# Design review: a minibinder against a Daf-2-related Caenorhabditis protein

The starting design is a 93-residue helical minibinder that rests against strands and neighbouring loops of its target, the Up-regulated in Daf-2 domain-containing protein from Caenorhabditis brenneri. All structures and binding effects here are computed predictions, not laboratory measurements.

Target sequence: MSDQPYQKAPSDLFVNERKAKVSLMNGSNILFMARVCYQYTGQTPQFSKFMVIAPGEWVTAFDPITYWTGVGTSGQIQWKIQGIRLEESHSDNDLTIKYNGKAYTHGGLMQTNGGAWMTHNLWAGDEGRWIELTLGQPNGRISSPVIGSEDWPFTDA

Starting design: GKSLADRLLDELDKQQANAPPKLKLSKKQKKRARRILRKVAKKTAKKVKKKVTKSNVKKLVALTIEAVLVWGDVPDEQIIDFLMAIVDLLFAD

The predicted pose of the binder on its target:
Amino acid sequence: MSDQPYQKAPSDLFVNERKAKVSLMNGSNILFMARVCYQYTGQTPQFSKFMVIAPGEWVTAFDPITYWTGVGTSGQIQWKIQGIRLEESHSDNDLTIKYNGKAYTHGGLMQTNGGAWMTHNLWAGDEGRWIELTLGQPNGRISSPVIGSEDWPFTDA
Amino acid sequence: GKSLADRLLDELDKQQANAPPKLKLSKKQKKRARRILRKVAKKTAKKVKKKVTKSNVKKLVALTIEAVLVWGDVPDEQIIDFLMAIVDLLFAD
Repeated sequence: MSDQPYQKAPSDLFVNERKAKVSLMNGSNILFMARVCYQYTGQTPQFSKFMVIAPGEWVTAFDPITYWTGVGTSGQIQWKIQGIRLEESHSDNDLTIKYNGKAYTHGGLMQTNGGAWMTHNLWAGDEGRWIELTLGQPNGRISSPVIGSEDWPFTDA
Repeated sequence: GKSLADRLLDELDKQQANAPPKLKLSKKQKKRARRILRKVAKKTAKKVKKKVTKSNVKKLVALTIEAVLVWGDVPDEQIIDFLMAIVDLLFAD
């Protein structure tokens, strides 16, 4: 036993570090190359890799993200989806992107809400759960277990 | 001949001279774009065995300009990762 006086640890009810998992699903009918951006206030933003996501497919964006809950926390949890459409092309040349035996051209760069960070907070009950982002046109969506779903514009930049 | 880096940087200058106002980079943004393209060139030269065509160079530069303008709030490495994902797709068989 150390020489230090015994003290009880502070209550977890004030500040609790939590982790969750984040997915990105392509809810559109075209191929996308896209990623998720995540930020808790005061922390360095996290950026997933760009991933090619077929219609109806989903991928892991983060495992994990970190957030905090409890009395006295004032942080916001902020999100973006960034991406580029991949549209099938009849031409196959050095200007086209090749994927699964098909040729694609790309559209302009897209992002949620004109590039503004979008707030969707997480709670204790979200810990260890999947936070599901969906890209689509004209909206992206976030769905979290505790507070449910919220839509954001997802448009050409 | 010219290195891939020099080809990309020359094309940046060309596209900027001819760019409409909405695609003009500030001095700071152009310096950033040059730094990004040098890194992309180095990574591409190590990864890609095929010839990088004039059209490939034009596309990478155009996307770099757009990324610096549109996704300007992200660190350089995040734009480099985007461009390298494009490189991977352009040269996939």

Binder helix 3 runs past target Asp94, Leu95, His106 and Leu109. The following loop sets binder Trp71 against target Phe50, Gln82 and Leu109, then passes target Phe47. Helix 4 covers a hydrophobic patch formed by target Met33, Phe50, Val52, Ile84 and Ile97. Every substitution is in the binder, and each candidate is built on and compared with the working design, the best so far.

## Helices 3 and 4 and their adjoining loops

The first candidate combines F82I and L89F in helix 4. Phe82 lies against target Met33, Phe50 and Ile84, while Leu89 touches target Val52 and Ile97 and shares a backbone hydrogen bond with Lys98. The pair is predicted to be strongly deleterious. The binder can no longer be placed reliably, so there are no new contacts to interpret. Losing the ring at 82 may undermine the hydrophobic patch, but neither substitution is tested alone.

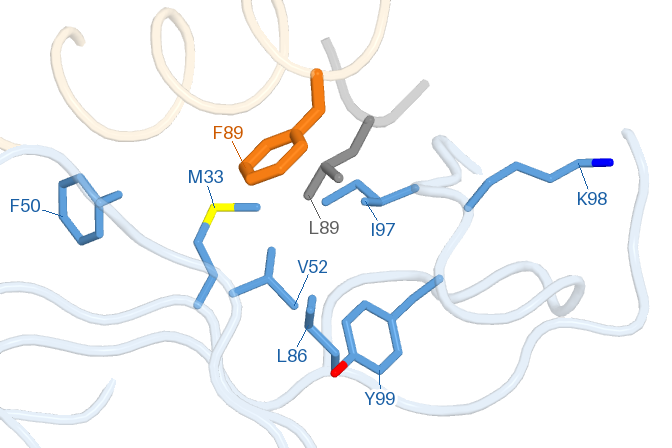
L89F beside target Val52, Ile97 and Lys98, with the old side chain gray, the new one orange and target residues blue. Throughout, dashed lines are the polar contacts of just the one model drawn; the description keeps to bonds found in a majority of the models.

Next come K59A and V74I. Lys59 in helix 3 hydrogen-bonds to target His106 and the Leu95 backbone, and Val74 in the loop touches target Phe47. Predicted affinity stays about the same, and the pair is not kept. Ala59 retains only contact with Leu95, and Ile74 merely grazes the target, which suggests that the lysine's hydrogen bonds contribute little.

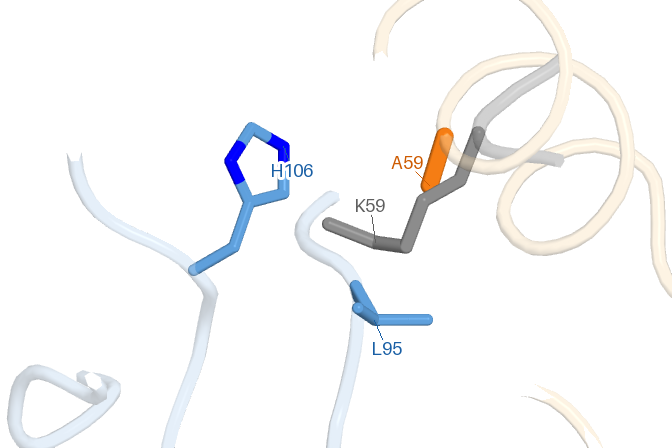
K59A with target Leu95 and His106.

L90M changes a helix 4 leucine that brushes target residues Asp94 through Ile97. The modelled interface improves, and this becomes the working design. Met90 only skims Ile97, so its own contacts do not explain the gain. Binder Trp71 now reaches target Gln111 and binder Phe82 reaches target Leu109, perhaps because the binder settles differently.

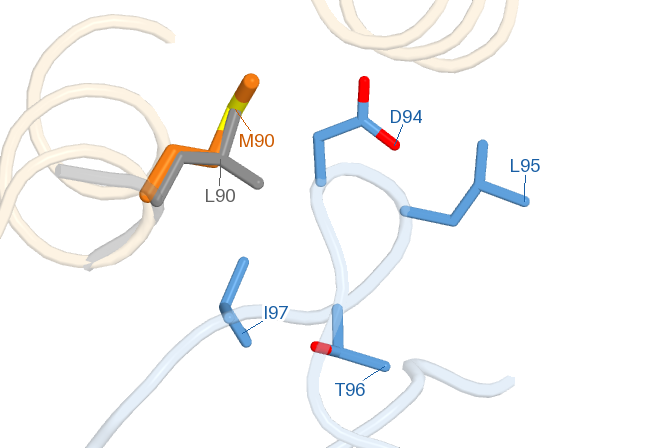
L90M alongside target Asp94, Leu95, Thr96 and Ile97.

In helix 3, A67L enlarges an alanine that is just within reach of target Leu109. Predicted affinity decreases sharply. Leu67 presses against Leu109, but binder Glu66 loses its contact there, and binder Val70 and Trp71 lose interactions with target Gln111. The larger side chain probably wedges its neighbours away.

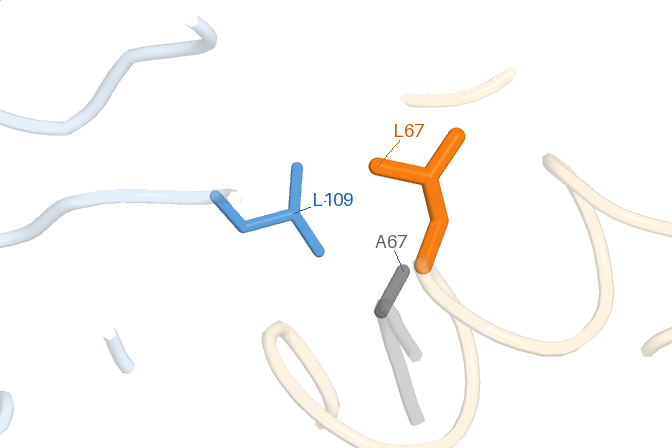
A67L next to target Leu109.

T53K alters the loop before helix 3, where the threonine touches and hydrogen-bonds to target Asp94. It is predicted to be neutral and is left behind. Lys53 forms a salt bridge with the same aspartate, apparently an even trade of polar interactions.

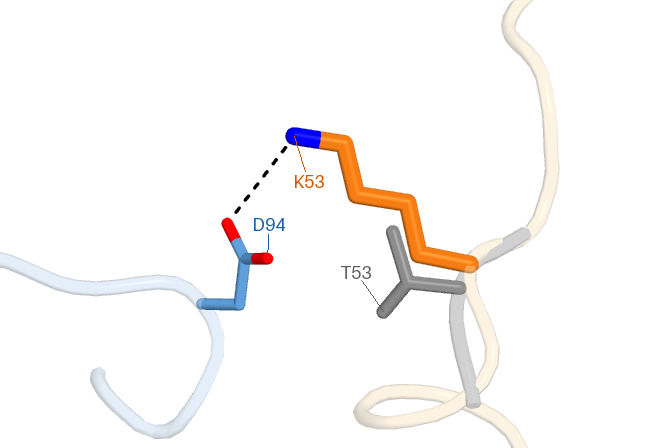
T53K with target Asp94.

Back in helix 4, L89K replaces the leucine lying on target Val52 and Ile97. This candidate is far inferior by the score. Lys89 still touches both, but the backbone bond to target Lys98 disappears, as do binder Gln78's backbone bond to target Arg35 and binder Phe82's contact with target Leu109. Holding a charge against a hydrophobic surface is the likely cost.

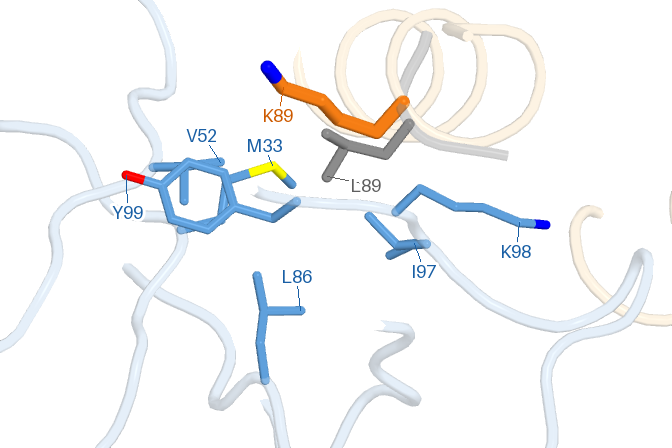
L89K among target Met33, Val52, Ile97 and Lys98.

## The helix 3–4 loop and its flanks

V70S and V74I are tried together. Val70, at the end of helix 3, contacts target Leu109, Gln111 and Ala157, while Val74 now only brushes target Arg35, Phe47 and Gln82. The modelled interface deteriorates. Ile74 rests on Phe47, and Ser70 keeps Ala157 and a backbone bond to Gln111, but the other packing at 70 is gone, along with binder Trp71's contact with Gln111. Thinner coverage there may be responsible, though the two effects cannot be separated.

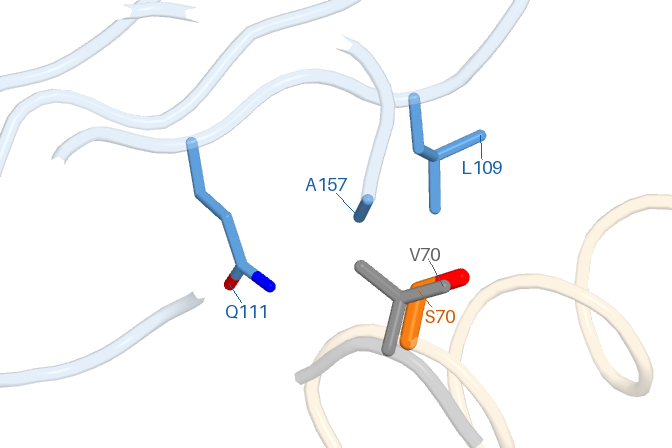
V70S with target Leu109, Gln111 and Ala157.

V74D puts a carboxylate in place of that same loosely engaged loop valine. Predicted affinity increases, and the substitution joins L90M in the working design. Asp74 forms a salt bridge with target Arg35, lies against Phe47 and hydrogen-bonds to Gln82, while binder Asp73 gives up its salt bridge to target Lys80. A compact polar group seems to suit this largely polar site better than valine does.

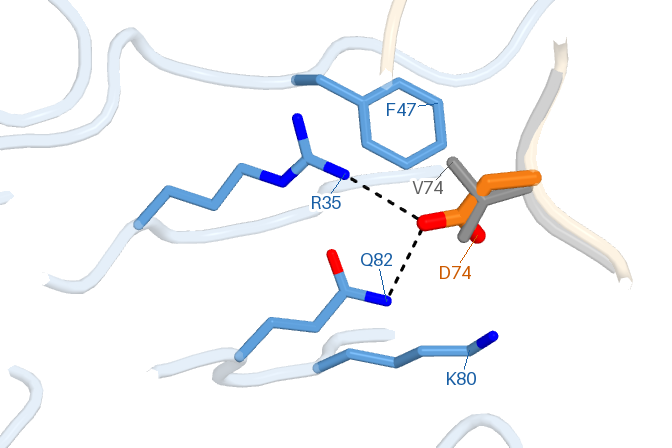
V74D among target Arg35, Phe47, Lys80 and Gln82.

D74H then exchanges the aspartate, with its links to target Arg35, Phe47 and Gln82, for an imidazole ring. The modelled interface deteriorates severely. His74 retains Phe47 and the Gln82 hydrogen bond but lacks the salt bridge. Nearby contacts rearrange, with binder Trp71 gaining a hydrogen bond to target Gln111 but losing its packing there and on Gly83. The ring may be too bulky for the loop to sit as before.

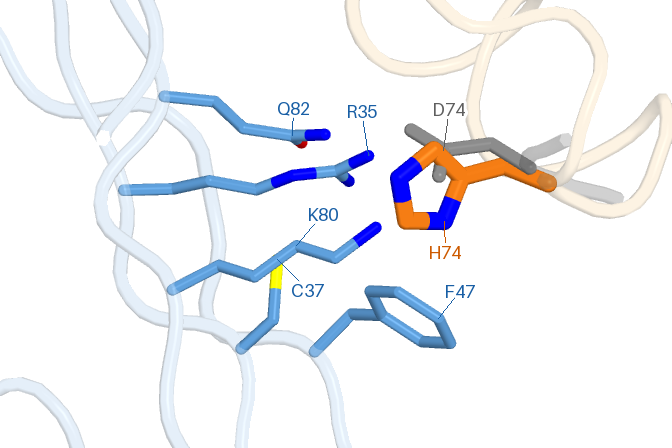
D74H with target Arg35, Cys37, Phe47, Lys80 and Gln82.

Another candidate pairs P75A, at a loop proline touching target Phe47, with L89T, at the leucine on target Val52 and Ile97. The combination is predicted to be deleterious. Ala75 makes no lasting contact, Thr89 trades Val52 for target Met33, and binder Phe82 leaves Met33. Both substitutions remove nonpolar surface, so either could account for the decline.

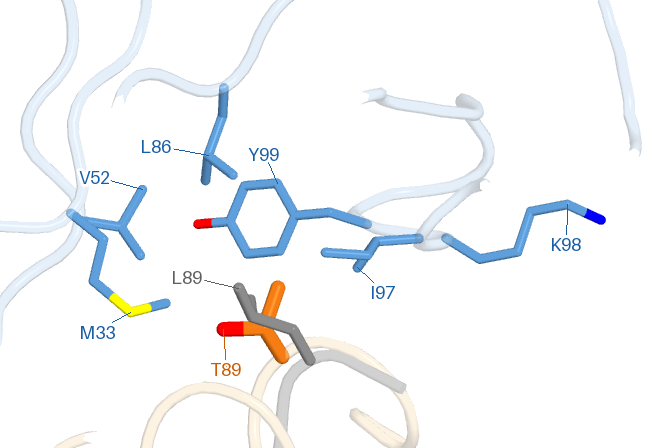
L89T near target Met33, Val52 and Ile97.

Early in helix 4, Q78W replaces a glutamine that hydrogen-bonds to target Arg35 and touches Phe47. The result is inferior by the score. Trp78 keeps a backbone bond to Arg35 and spreads across target Cys37, Pro45, Phe47 and Trp117. However, the side-chain hydrogen bond is lost, Arg35 switches its salt bridge from binder Asp74 to Asp81, and binder Pro75 leaves Phe47. The added surface apparently does not repay the disruption.

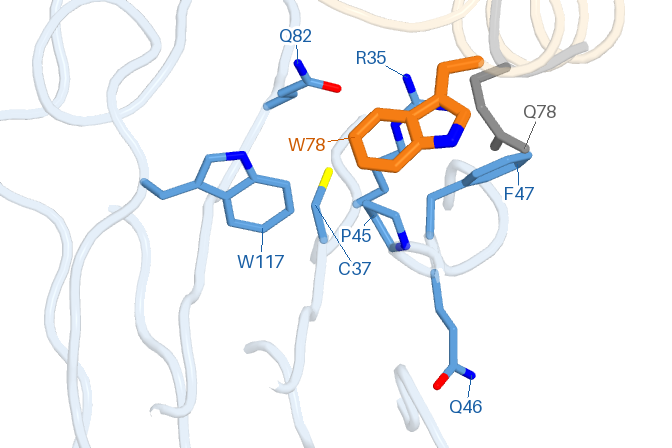
Q78W with target Arg35, Cys37, Pro45, Phe47 and Trp117.

D74L swaps the aspartate that links target Arg35 and Gln82 for a hydrocarbon of similar shape. Predicted affinity decreases. Leu74 makes only glancing contacts, binder Pro75 loses target Phe47, and binder Gln78 loses its backbone bond to Arg35. Leucine's inability to engage the polar partners is the probable cause.

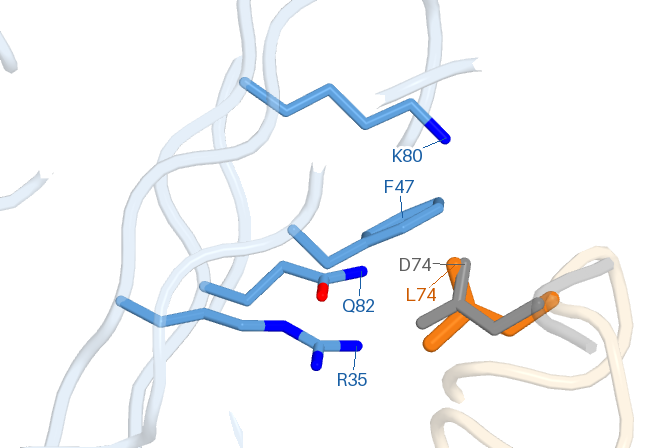
D74L beside target Arg35, Phe47, Lys80 and Gln82.

## Helix 2 and the loop facing target Gln82

A45V changes a helix 2 alanine that has no persistent contact with the target. The modelled interface is essentially unchanged, and the working design keeps alanine. Val45 does not engage the target either, which likely explains the indifference.

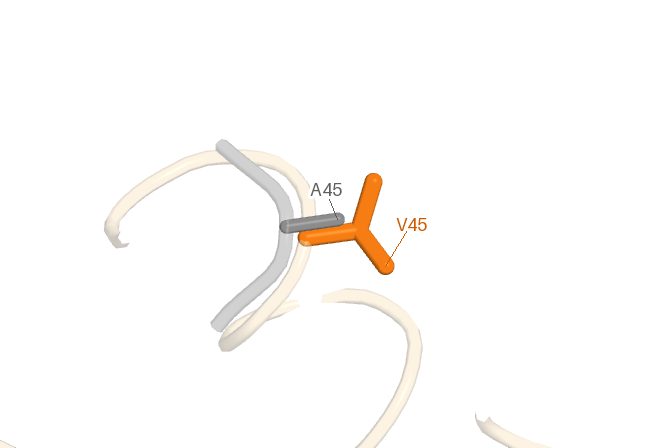
A45V, with no target residue near enough to be drawn.

D74N removes the charge from the aspartate contacting target Arg35, Phe47 and Gln82 while preserving its size. The substitution is predicted to be neutral, so Asp74 stays. Asn74 keeps only the Gln82 hydrogen bond, and binder Asp73 regains its salt bridge with target Lys80. The Arg35 salt bridge therefore looks replaceable. Given the histidine and leucine results, small size combined with hydrogen bonding appears to matter more than charge.

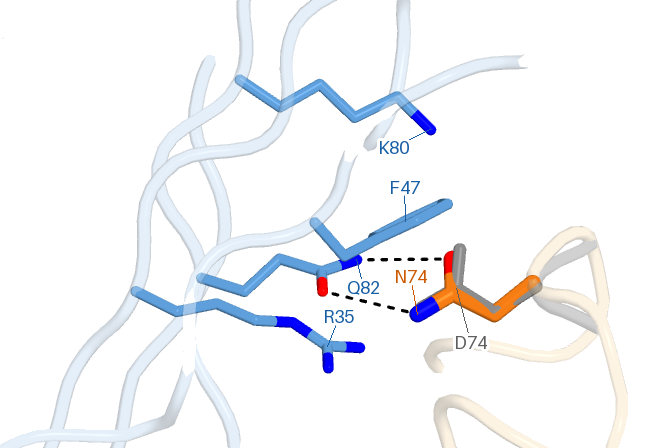
D74N amid target Arg35, Phe47, Lys80 and Gln82.

## The ends of helix 3 and the face of helix 4

N56Q and V70H modify opposite ends of helix 3. Asn56 now scarcely reaches target Asp94, while Val70 touches target Leu109 and Ala157 and has a backbone bond to Gln111. The pair is predicted to be beneficial, and both enter the working design. Gln56 lies against Asp94 and hydrogen-bonds to its backbone, and His70 keeps only Ala157. Binder Trp71 exchanges packing for a hydrogen bond at Gln111, and binder Lys59 loses its bond to target Leu95. Glutamine's longer reach may help, but neither substitution can be credited alone.

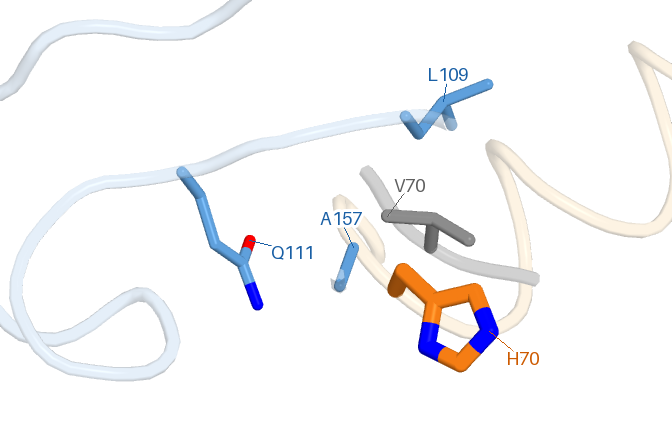
V70H beside target Leu109, Gln111 and Ala157.

I86V and L89F redistribute bulk in helix 4, where Ile86 touches target Met33 and Leu89 touches target Val52 and Ile97. Predicted affinity is about level, and the pair is not adopted. Val86 contacts target His106, and Phe89 adds target Leu86 and His106 to the leucine's partners. Phenylalanine can thus be accommodated at 89. That casts suspicion on F82I in the first candidate, although the smaller Val86 may be making room here.

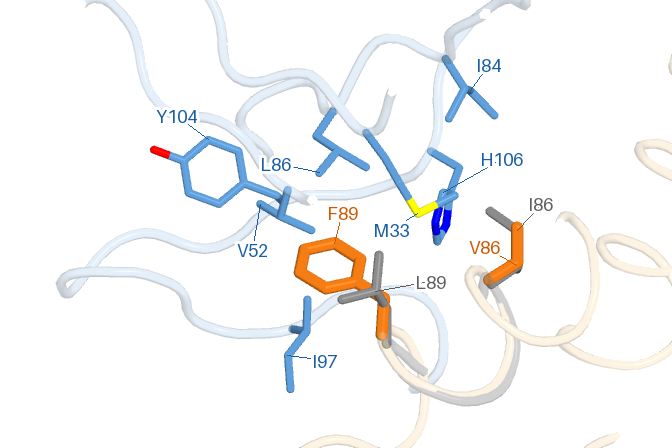
L89F and I86V with target Met33, Val52, Leu86, Ile97 and His106.

## The interface as a whole

The best design overall carries N56Q, V70H, V74D and L90M. It is far superior to the starting design by the score, and its interface is predicted with confidence.

Final design: GKSLADRLLDELDKQQANAPPKLKLSKKQKKRARRILRKVAKKTAKKVKKKVTKSQVKKLVALTIEAVLHWGDDPDEQIIDFLMAIVDLMFAD

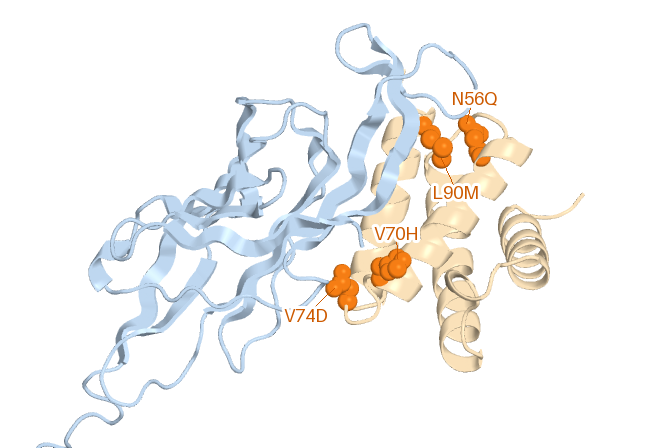
The final complex, with the target pale blue, the binder pale orange and the side chains changed by N56Q, V70H, V74D and L90M as orange spheres.

The predictions favor a hydrophobic helix 4 face over target Met33, Phe50, Val52, Ile84 and Ile97, supplied by binder Phe82, Ala85, Ile86 and a sizeable nonpolar residue at 89. Methionine is preferred to leucine at 90, for reasons that remain unclear. Around target Arg35, Phe47 and Gln82, they favor a compact hydrogen-bonding residue at binder position 74, either aspartate or asparagine, with Pro75 and Gln78 retained. Binder Trp71 makes broad contacts but is never varied, and Gln56 and His70 are supported only as a pair. Binder positions 45, 53 and 59 appear tolerant of the changes tried.

The models argue against leucine's bulk at 67, lysine at 89, histidine or leucine at 74 and tryptophan at 78. Substitutions that trim Phe82, Pro75 or Leu89, or put serine at 70, also warrant caution, although that evidence comes only from paired changes.